Target, a DNA methylase from Nitrospirota bacterium (possibly a single domain of it): MTDAERLLWLKICRKQLKGYQFYRQKIIGNYIADFYCPKAKLIIELDGGQHYSGERKWKDRVRDEYMRSMGIKVLRFSDKEIFRNLRGIIEEIWSYLYL

Starting nanobody binder, numbered sequentially along its chain: EVQLAESGGGLVEPGGSLRLSCAASGRTSNILNLGWGRQAPGKQRELVATINRYGPIKYVDSVKGRFTISRDNAKNTVYLQMNSLKPEDTAVYYCNAYLIGDDLDPYESWGQGTQVTVSS

Structure prediction before any mutation:
Amino acid sequence: MTDAERLLWLKICRKQLKGYQFYRQKIIGNYIADFYCPKAKLIIELDGGQHYSGERKWKDRVRDEYMRSMGIKVLRFSDKEIFRNLRGIIEEIWSYLYL
Amino acid sequence: EVQLAESGGGLVEPGGSLRLSCAASGRTSNILNLGWGRQAPGKQRELVATINRYGPIKYVDSVKGRFTISRDNAKNTVYLQMNSLKPEDTAVYYCNAYLIGDDLDPYESWGQGTQVTVSS
Repeated sequence: MTDAERLLWLKICRKQLKGYQFYRQKIIGNYIADFYCPKAKLIIELDGGQHYSGERKWKDRVRDEYMRSMGIKVLRFSDKEIFRNLRGIIEEIWSYLYL
Repeated sequence: EVQLAESGGGLVEPGGSLRLSCAASGRTSNILNLGWGRQAPGKQRELVATINRYGPIKYVDSVKGRFTISRDNAKNTVYLQMNSLKPEDTAVYYCNAYLIGDDLDPYESWGQGTQVTVSS
């Protein structure tokens, strides 16, 4: 678990409001989601420090399209965003978890 | 700490209307969503309408088209216009706030409640 993943996990784990629980490394089809909230049908993916652009971007698009076909929303953040704007990321995540 | 003060409850006939108000005070800068929940006798409290600080509004299906949530940005006040009221809308209505604290932990705050009774 990267430093960015650890930081985000500390803020969303065990913060169960109205049954919105996150799981780490959840298997969905042929993919493993970094974080998944079943009640919200929400996946959060963190792009680690890896800057592999071509093949990685194609695989991410295929993965995201598979999840979307299952009715699952995917939020993708970079490690830089996690460290620079954690509050904004937390606010965005929680905006999907009410009602 | 945030304080929520509701008003506007009462007794109405079926088909009638009521307007609820909720004033938020205290550390209101931490509020992400304002909204309304209700608790009917013998039932769990449920959220019925919310408005996000950036504008988006959500309703549960049972009140769509009948209830309208709105906000006065200058007063940190949220309103619930309830039209076409039915006996099944009878409940204590609570103002609700979803907050992101300074430690980035989410939490809820609830008001004291105001009784709405729809009786034929």

Every structure here, and every reported gain, loss or lack of change in binding, is a computational estimate rather than a measurement.

The first step was G101Y, in the binder's CDR3, where the glycine backbone hydrogen-bonded to target R87. With this edit, predicted affinity fell sharply. The variant could not be placed reliably on the target, perhaps because a bulky, rigid ring did not fit this part of the starting loop.

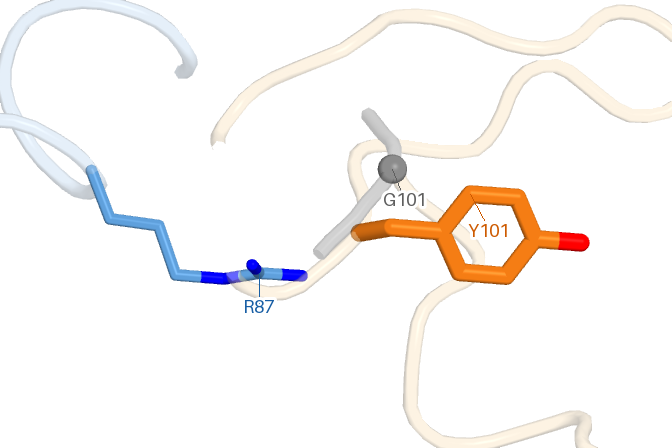
G101Y beside target R87, with the old side chain in gray, the new one in orange and target residues in blue. Only one of the repeated predictions is pictured each time, with dashes for its possible hydrogen bonds; some don't hold up in repeat predictions, and the text doesn't count them.

I100R replaced the neighboring isoleucine, which lay against target R87, I90 and W94 and hydrogen-bonded to R87 through its backbone. The change was predicted to hurt binding badly. No dependable binding geometry emerged. Arginine probably suited neither the hydrophobic surface of I90 and W94 nor the positive charge of R87.

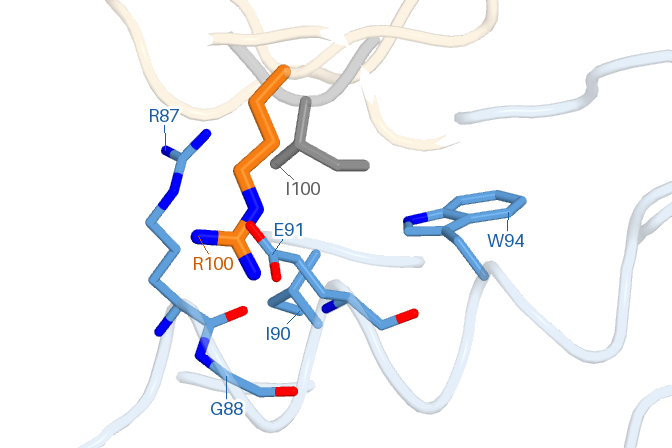
I100R laid onto the earlier pose, with target R87, I90, E91 and W94.

L32P altered a CDR1 leucine that rested on target E91 and W94. In the model, it seemed to do binding great harm. The arrangement of the complex became uncertain. Proline has less reach than leucine and constrains the backbone, and either could have spoiled the fit against the target helix.

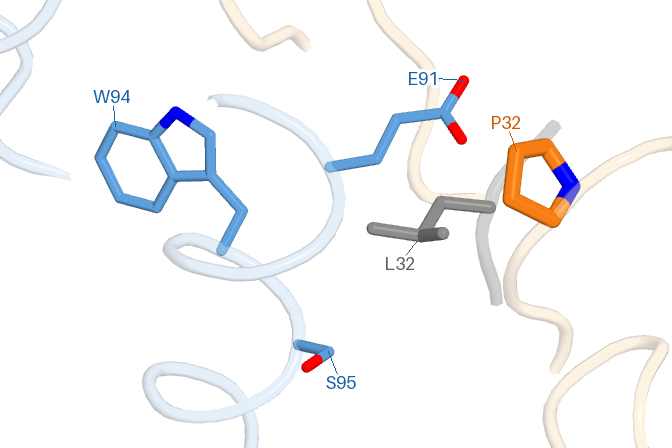
L32P laid onto the earlier pose, with target E91, W94 and S95.

Y98R and D105G came together in CDR3. The binder's Y98 had leaned on target L17 and the target's own Y98, while D105 only grazed target K11. In this variant, predicted recognition of the target was much poorer. There was no trustworthy pose to inspect. Charge at a hydrophobic contact or a looser loop could have been responsible, but the edits could not be separated.

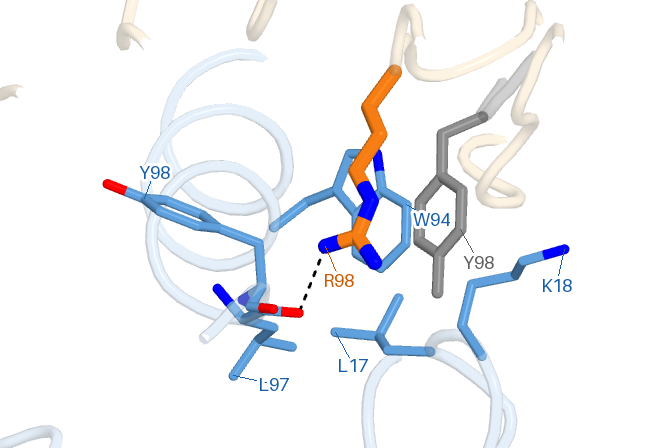
Y98R with target L17, K18, W94 and Y98.

Y98V changed the same binder tyrosine, with its contacts to target L17 and Y98, on its own. The complex was predicted to form more readily, and the variant became the current lead. Valine kept the L17 contact, while binder I100 reached target E91 and binder D105 formed a salt bridge with target R14. A smaller hydrophobic side chain may have let CDR3 settle more comfortably.

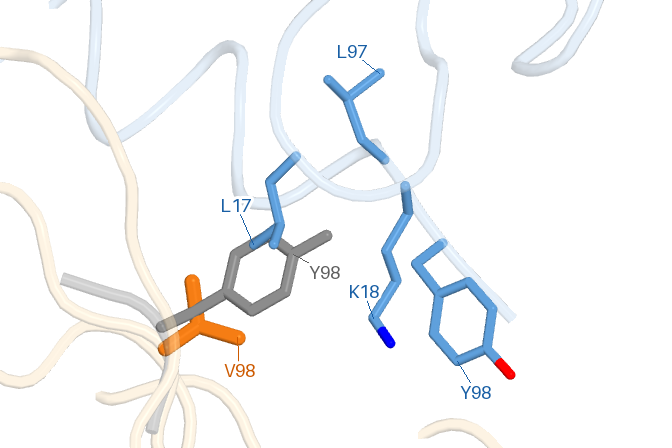
Y98V with target L17, K18 and Y98.

P106K removed a CDR3 proline that, in the current lead, sat against target Q16 and W94. Computationally, this binder bound less well than the current lead. Lysine retained only W94. Binder D105 switched its salt bridge from target R14 to K11, binder I100 left target E91, and binder R53 came near the like-charged target R87. These shifts suggested that proline had helped hold the loop in shape.

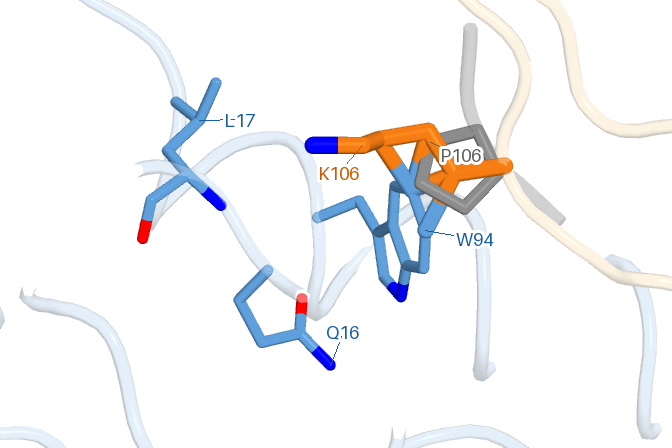
P106K with target Q16, L17 and W94.

D105T replaced the binder aspartate that paired with target R14. Modelled affinity dropped steeply with this edit. The model gave no firm placement for the variant. Losing the salt bridge may have mattered in this pose, or the branched threonine may have distorted the loop.

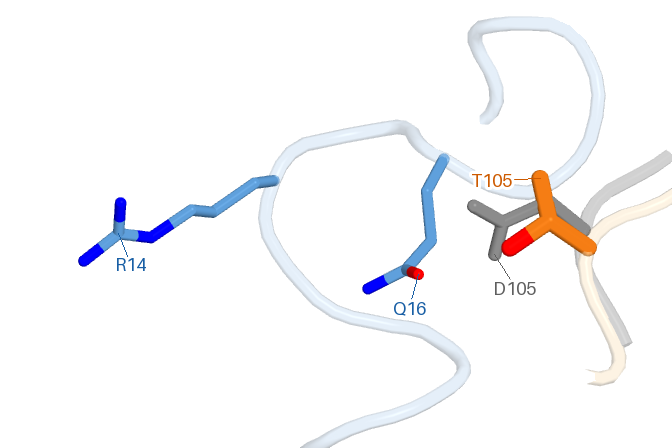
D105T with target R14 and Q16.

The next step combined Y59W and L104E. Y59, in the binder's CDR2, only brushed target L99, whereas L104 in CDR3 nestled among target K11, L86 and R87. The pair was predicted to be very damaging to binding. How the variant would sit was unresolved. Burying a carboxylate against L86 was a plausible cause, despite the basic residues nearby, though neither edit was tried alone.

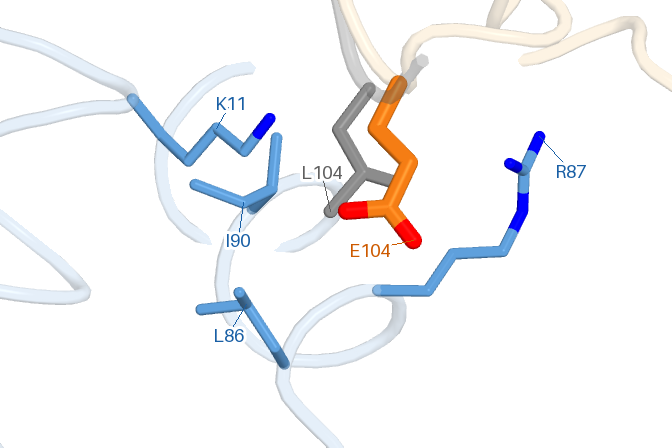
L104E laid onto the earlier pose, with target K11, L86, R87 and I90.

P56A changed a CDR2 proline that had no consistent contact with the target. It seemed to help predicted binding, and the current lead now carried Y98V and P56A. Alanine touched target Y96, binder N52 hydrogen-bonded to target S95, and binder N33 lay against S95 and bonded to its backbone. In exchange, binder Y54 lost its hydrogen bond to target E91, and binder I100 left target R87. Removing the proline probably let CDR2 engage the end of the target's C-terminal helix.

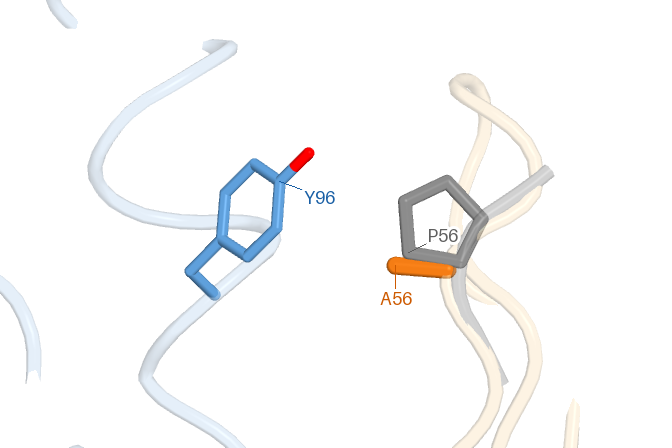
P56A with target Y96, the old binder laid onto the new pose.

N52S shortened the CDR2 asparagine that now touched and hydrogen-bonded to target S95. Predicted recognition was far weaker in this variant. Serine scarcely reached S95, and new links from the binder's G101 backbone to target R87 and from binder E108 to target K18 did not compensate. The position appeared to need the reach and hydrogen bonding of the amide.

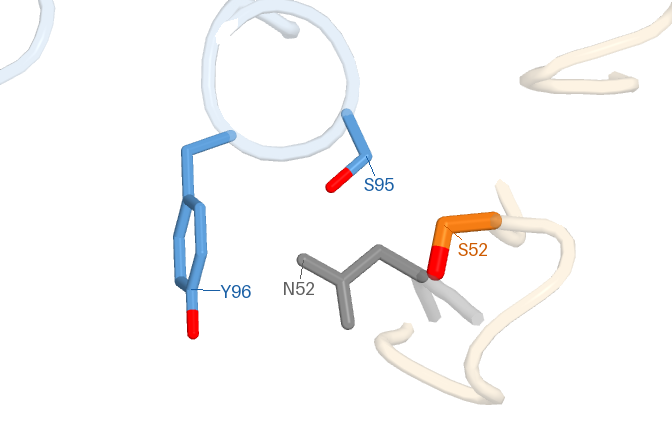
N52S with target S95 and Y96.

I100M and G101N were made together in CDR3. In the current lead, I100 rested on target E91 and G101 had no lasting contact. The complex was expected to form much less readily. Yet methionine touched target I90, E91 and W94, both new residues made backbone hydrogen bonds to target R87, binder L104 met target K11, and binder E108 paired with target K18. The contacts did not explain the loss, and neither edit could be singled out.

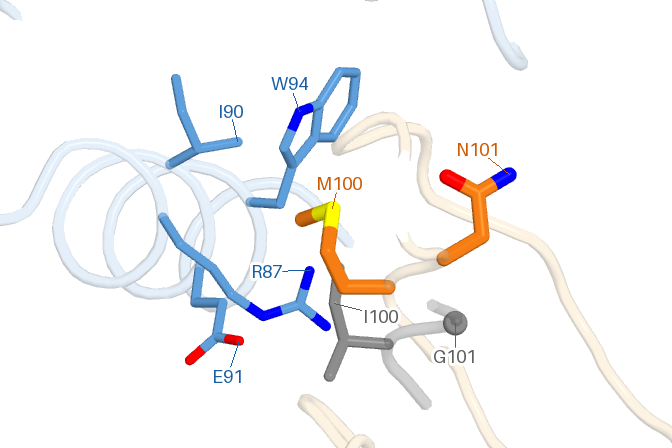
I100M and G101N with target R87, I90, E91 and W94.

K58N was paired with D105S. K58, in CDR2, hydrogen-bonded to the backbone of target Y96 and lay against target L99, while binder D105 no longer had a regular partner. In the calculations, this variant bound comparably to the current lead, which stayed in place. Asparagine kept only L99, serine skimmed target K15, and binder E108 came off target Y98. Neither the lysine's hydrogen bond nor the aspartate's charge looked essential in this pose.

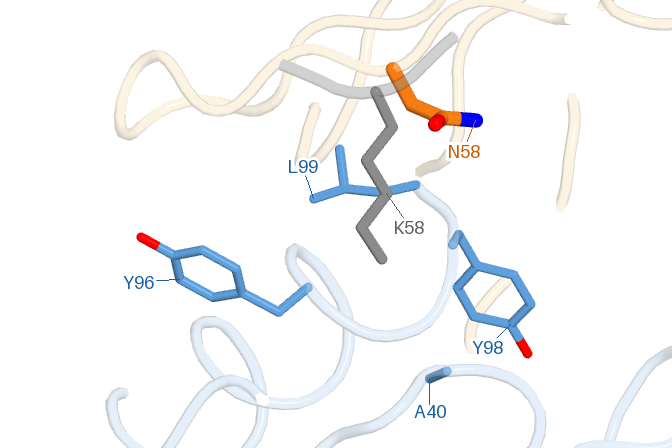
K58N with target A40, Y96, Y98 and L99.

G101R put a long, positive side chain on the binder glycine, still without a stable target contact. Predicted affinity held steady, and the edit was not kept. The backbones of binder R101 and D102 hydrogen-bonded to target R87. The side chain probably pointed into solvent, which would explain why its charge was tolerated.

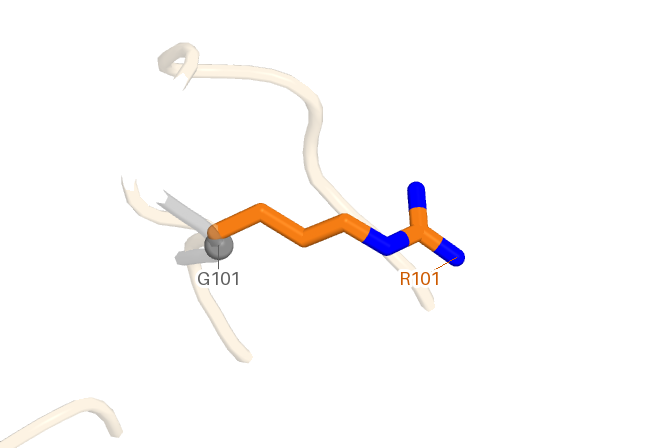
G101R, with no target residue close enough to be drawn.

G101Q gave the same unengaged glycine an uncharged, polar side chain. The change was neutral for modelled binding and was also left behind. Glutamine made only glancing contact with target R87, to which the binder's D102 backbone hydrogen-bonded. This again suggested an exposed position.

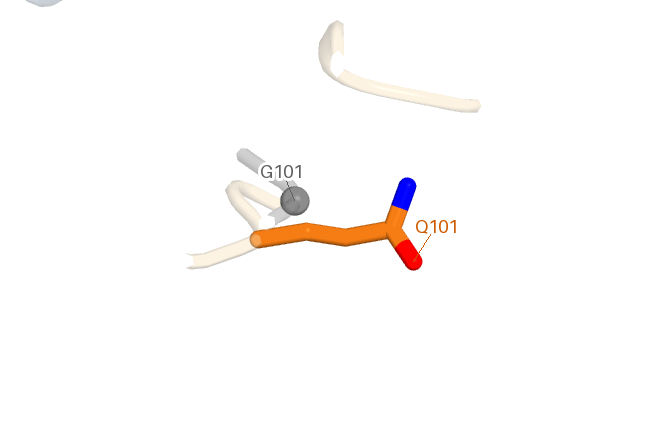
G101Q, with no target residue near enough to be shown.

V98L and G101E followed as a pair. Binder V98 now rested on target Y98, and G101 remained free of the target. The edits seemed not to matter for predicted binding, so the current lead was unchanged. Leucine kept the contact with target Y98, the binder's E101 backbone bonded to target R87, and binder D102 formed a salt bridge with that arginine. Binder N52 and Y54 gained target L99 and Y96 respectively, while binder T50 and E108 lost target L99 and Y98. These exchanges may have cancelled out.

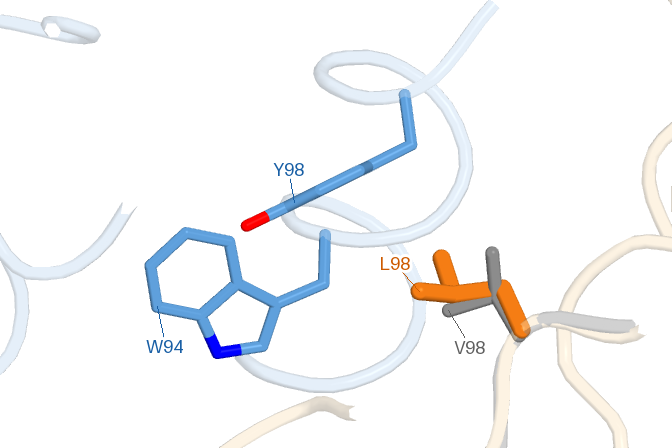
V98L with target W94 and Y98.

K58A and G101D changed the binder lysine that bonded to the backbone of target Y96 and touched L99, along with the contact-free glycine. Recognition was predicted to be better, and both edits joined the current lead. Alanine kept L99, and aspartate only just reached target R87. Binder N33 bonded to the backbone of target Y98, binder Y54 met target Y96, and binder N52 met target L99. N52 gave up its bond to the target S95 side chain, and binder E108 left target Y98. A small residue at 58 may have let CDR2 sit closer, and an acid may have suited the basic surroundings of R87, but neither edit could take the credit alone.

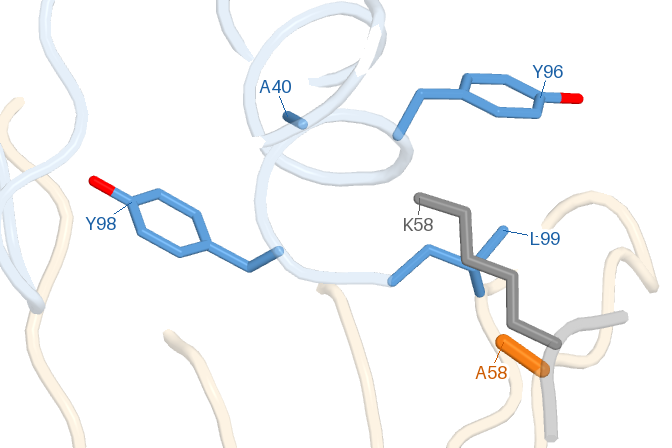
K58A with target A40, Y96, Y98 and L99.

N52V replaced the binder asparagine, which by then hydrogen-bonded to the backbone of target S95 and touched S95 and L99. The complex was predicted to form far less readily. Valine preserved the packing but could not make the hydrogen bond. Binder N33 traded the target Y98 backbone for a bond to S95, binder L32 lost target W94, and binder Y54 lost S95, although binder E108 regained target Y98. Together with N52S, this suggested that the amide helped align CDR1 and CDR2 on the helix.

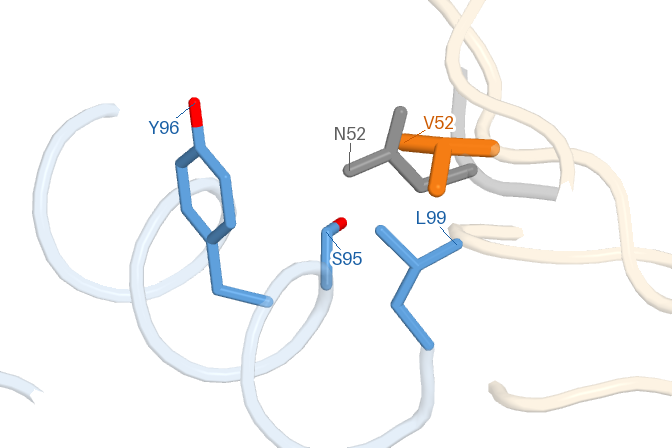
N52V with target S95, Y96 and L99.

The best design overall carried P56A, K58A, Y98V and G101D. It was predicted to bind far better than the starting nanobody, with a confidently modelled interface.

Final sequence: EVQLAESGGGLVEPGGSLRLSCAASGRTSNILNLGWGRQAPGKQRELVATINRYGAIAYVDSVKGRFTISRDNAKNTVYLQMNSLKPEDTAVYYCNAVLIDDDLDPYESWGQGTQVTVSS

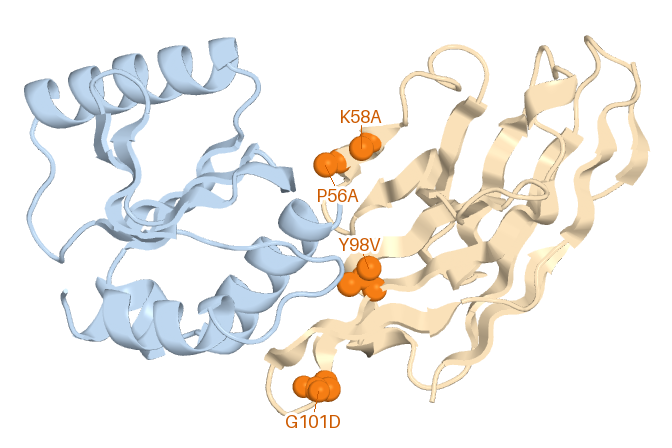
The final complex, with the target in pale blue, the binder in pale orange and side chains that differ from the start as orange spheres.

Against this target, the predictions favored hydrophobic cover for the C-terminal helix and the nearby L17. Binder L32 and I100 lay on target E91 and W94, L104 on target K11, L86, R87 and I90, and P106 on target L17, W94 and Y98. At binder position 98, valine did better than tyrosine, and leucine appeared tolerable. Near target S95, Y96 and L99, the predictions favored asparagine at binder 52, with N33 also bonding to the target backbone, and alanine at 56 and possibly 58. Salt bridges from binder R53 to target E91 and from binder E108 to target K18 completed the interface, though neither residue was varied. Binder 101 accepted several polar or charged side chains in the later pose.

The predictions disfavored replacing binder N52 with serine or valine, proline at 32, arginine at 100 and lysine at 106, as well as tyrosine at 101 and threonine at 105 in the earlier poses. Charge at binder 98 or 104 also looked unfavorable, but was only seen alongside other edits. Extra hydrogen bonds to target R87 did not by themselves bring better predicted binding.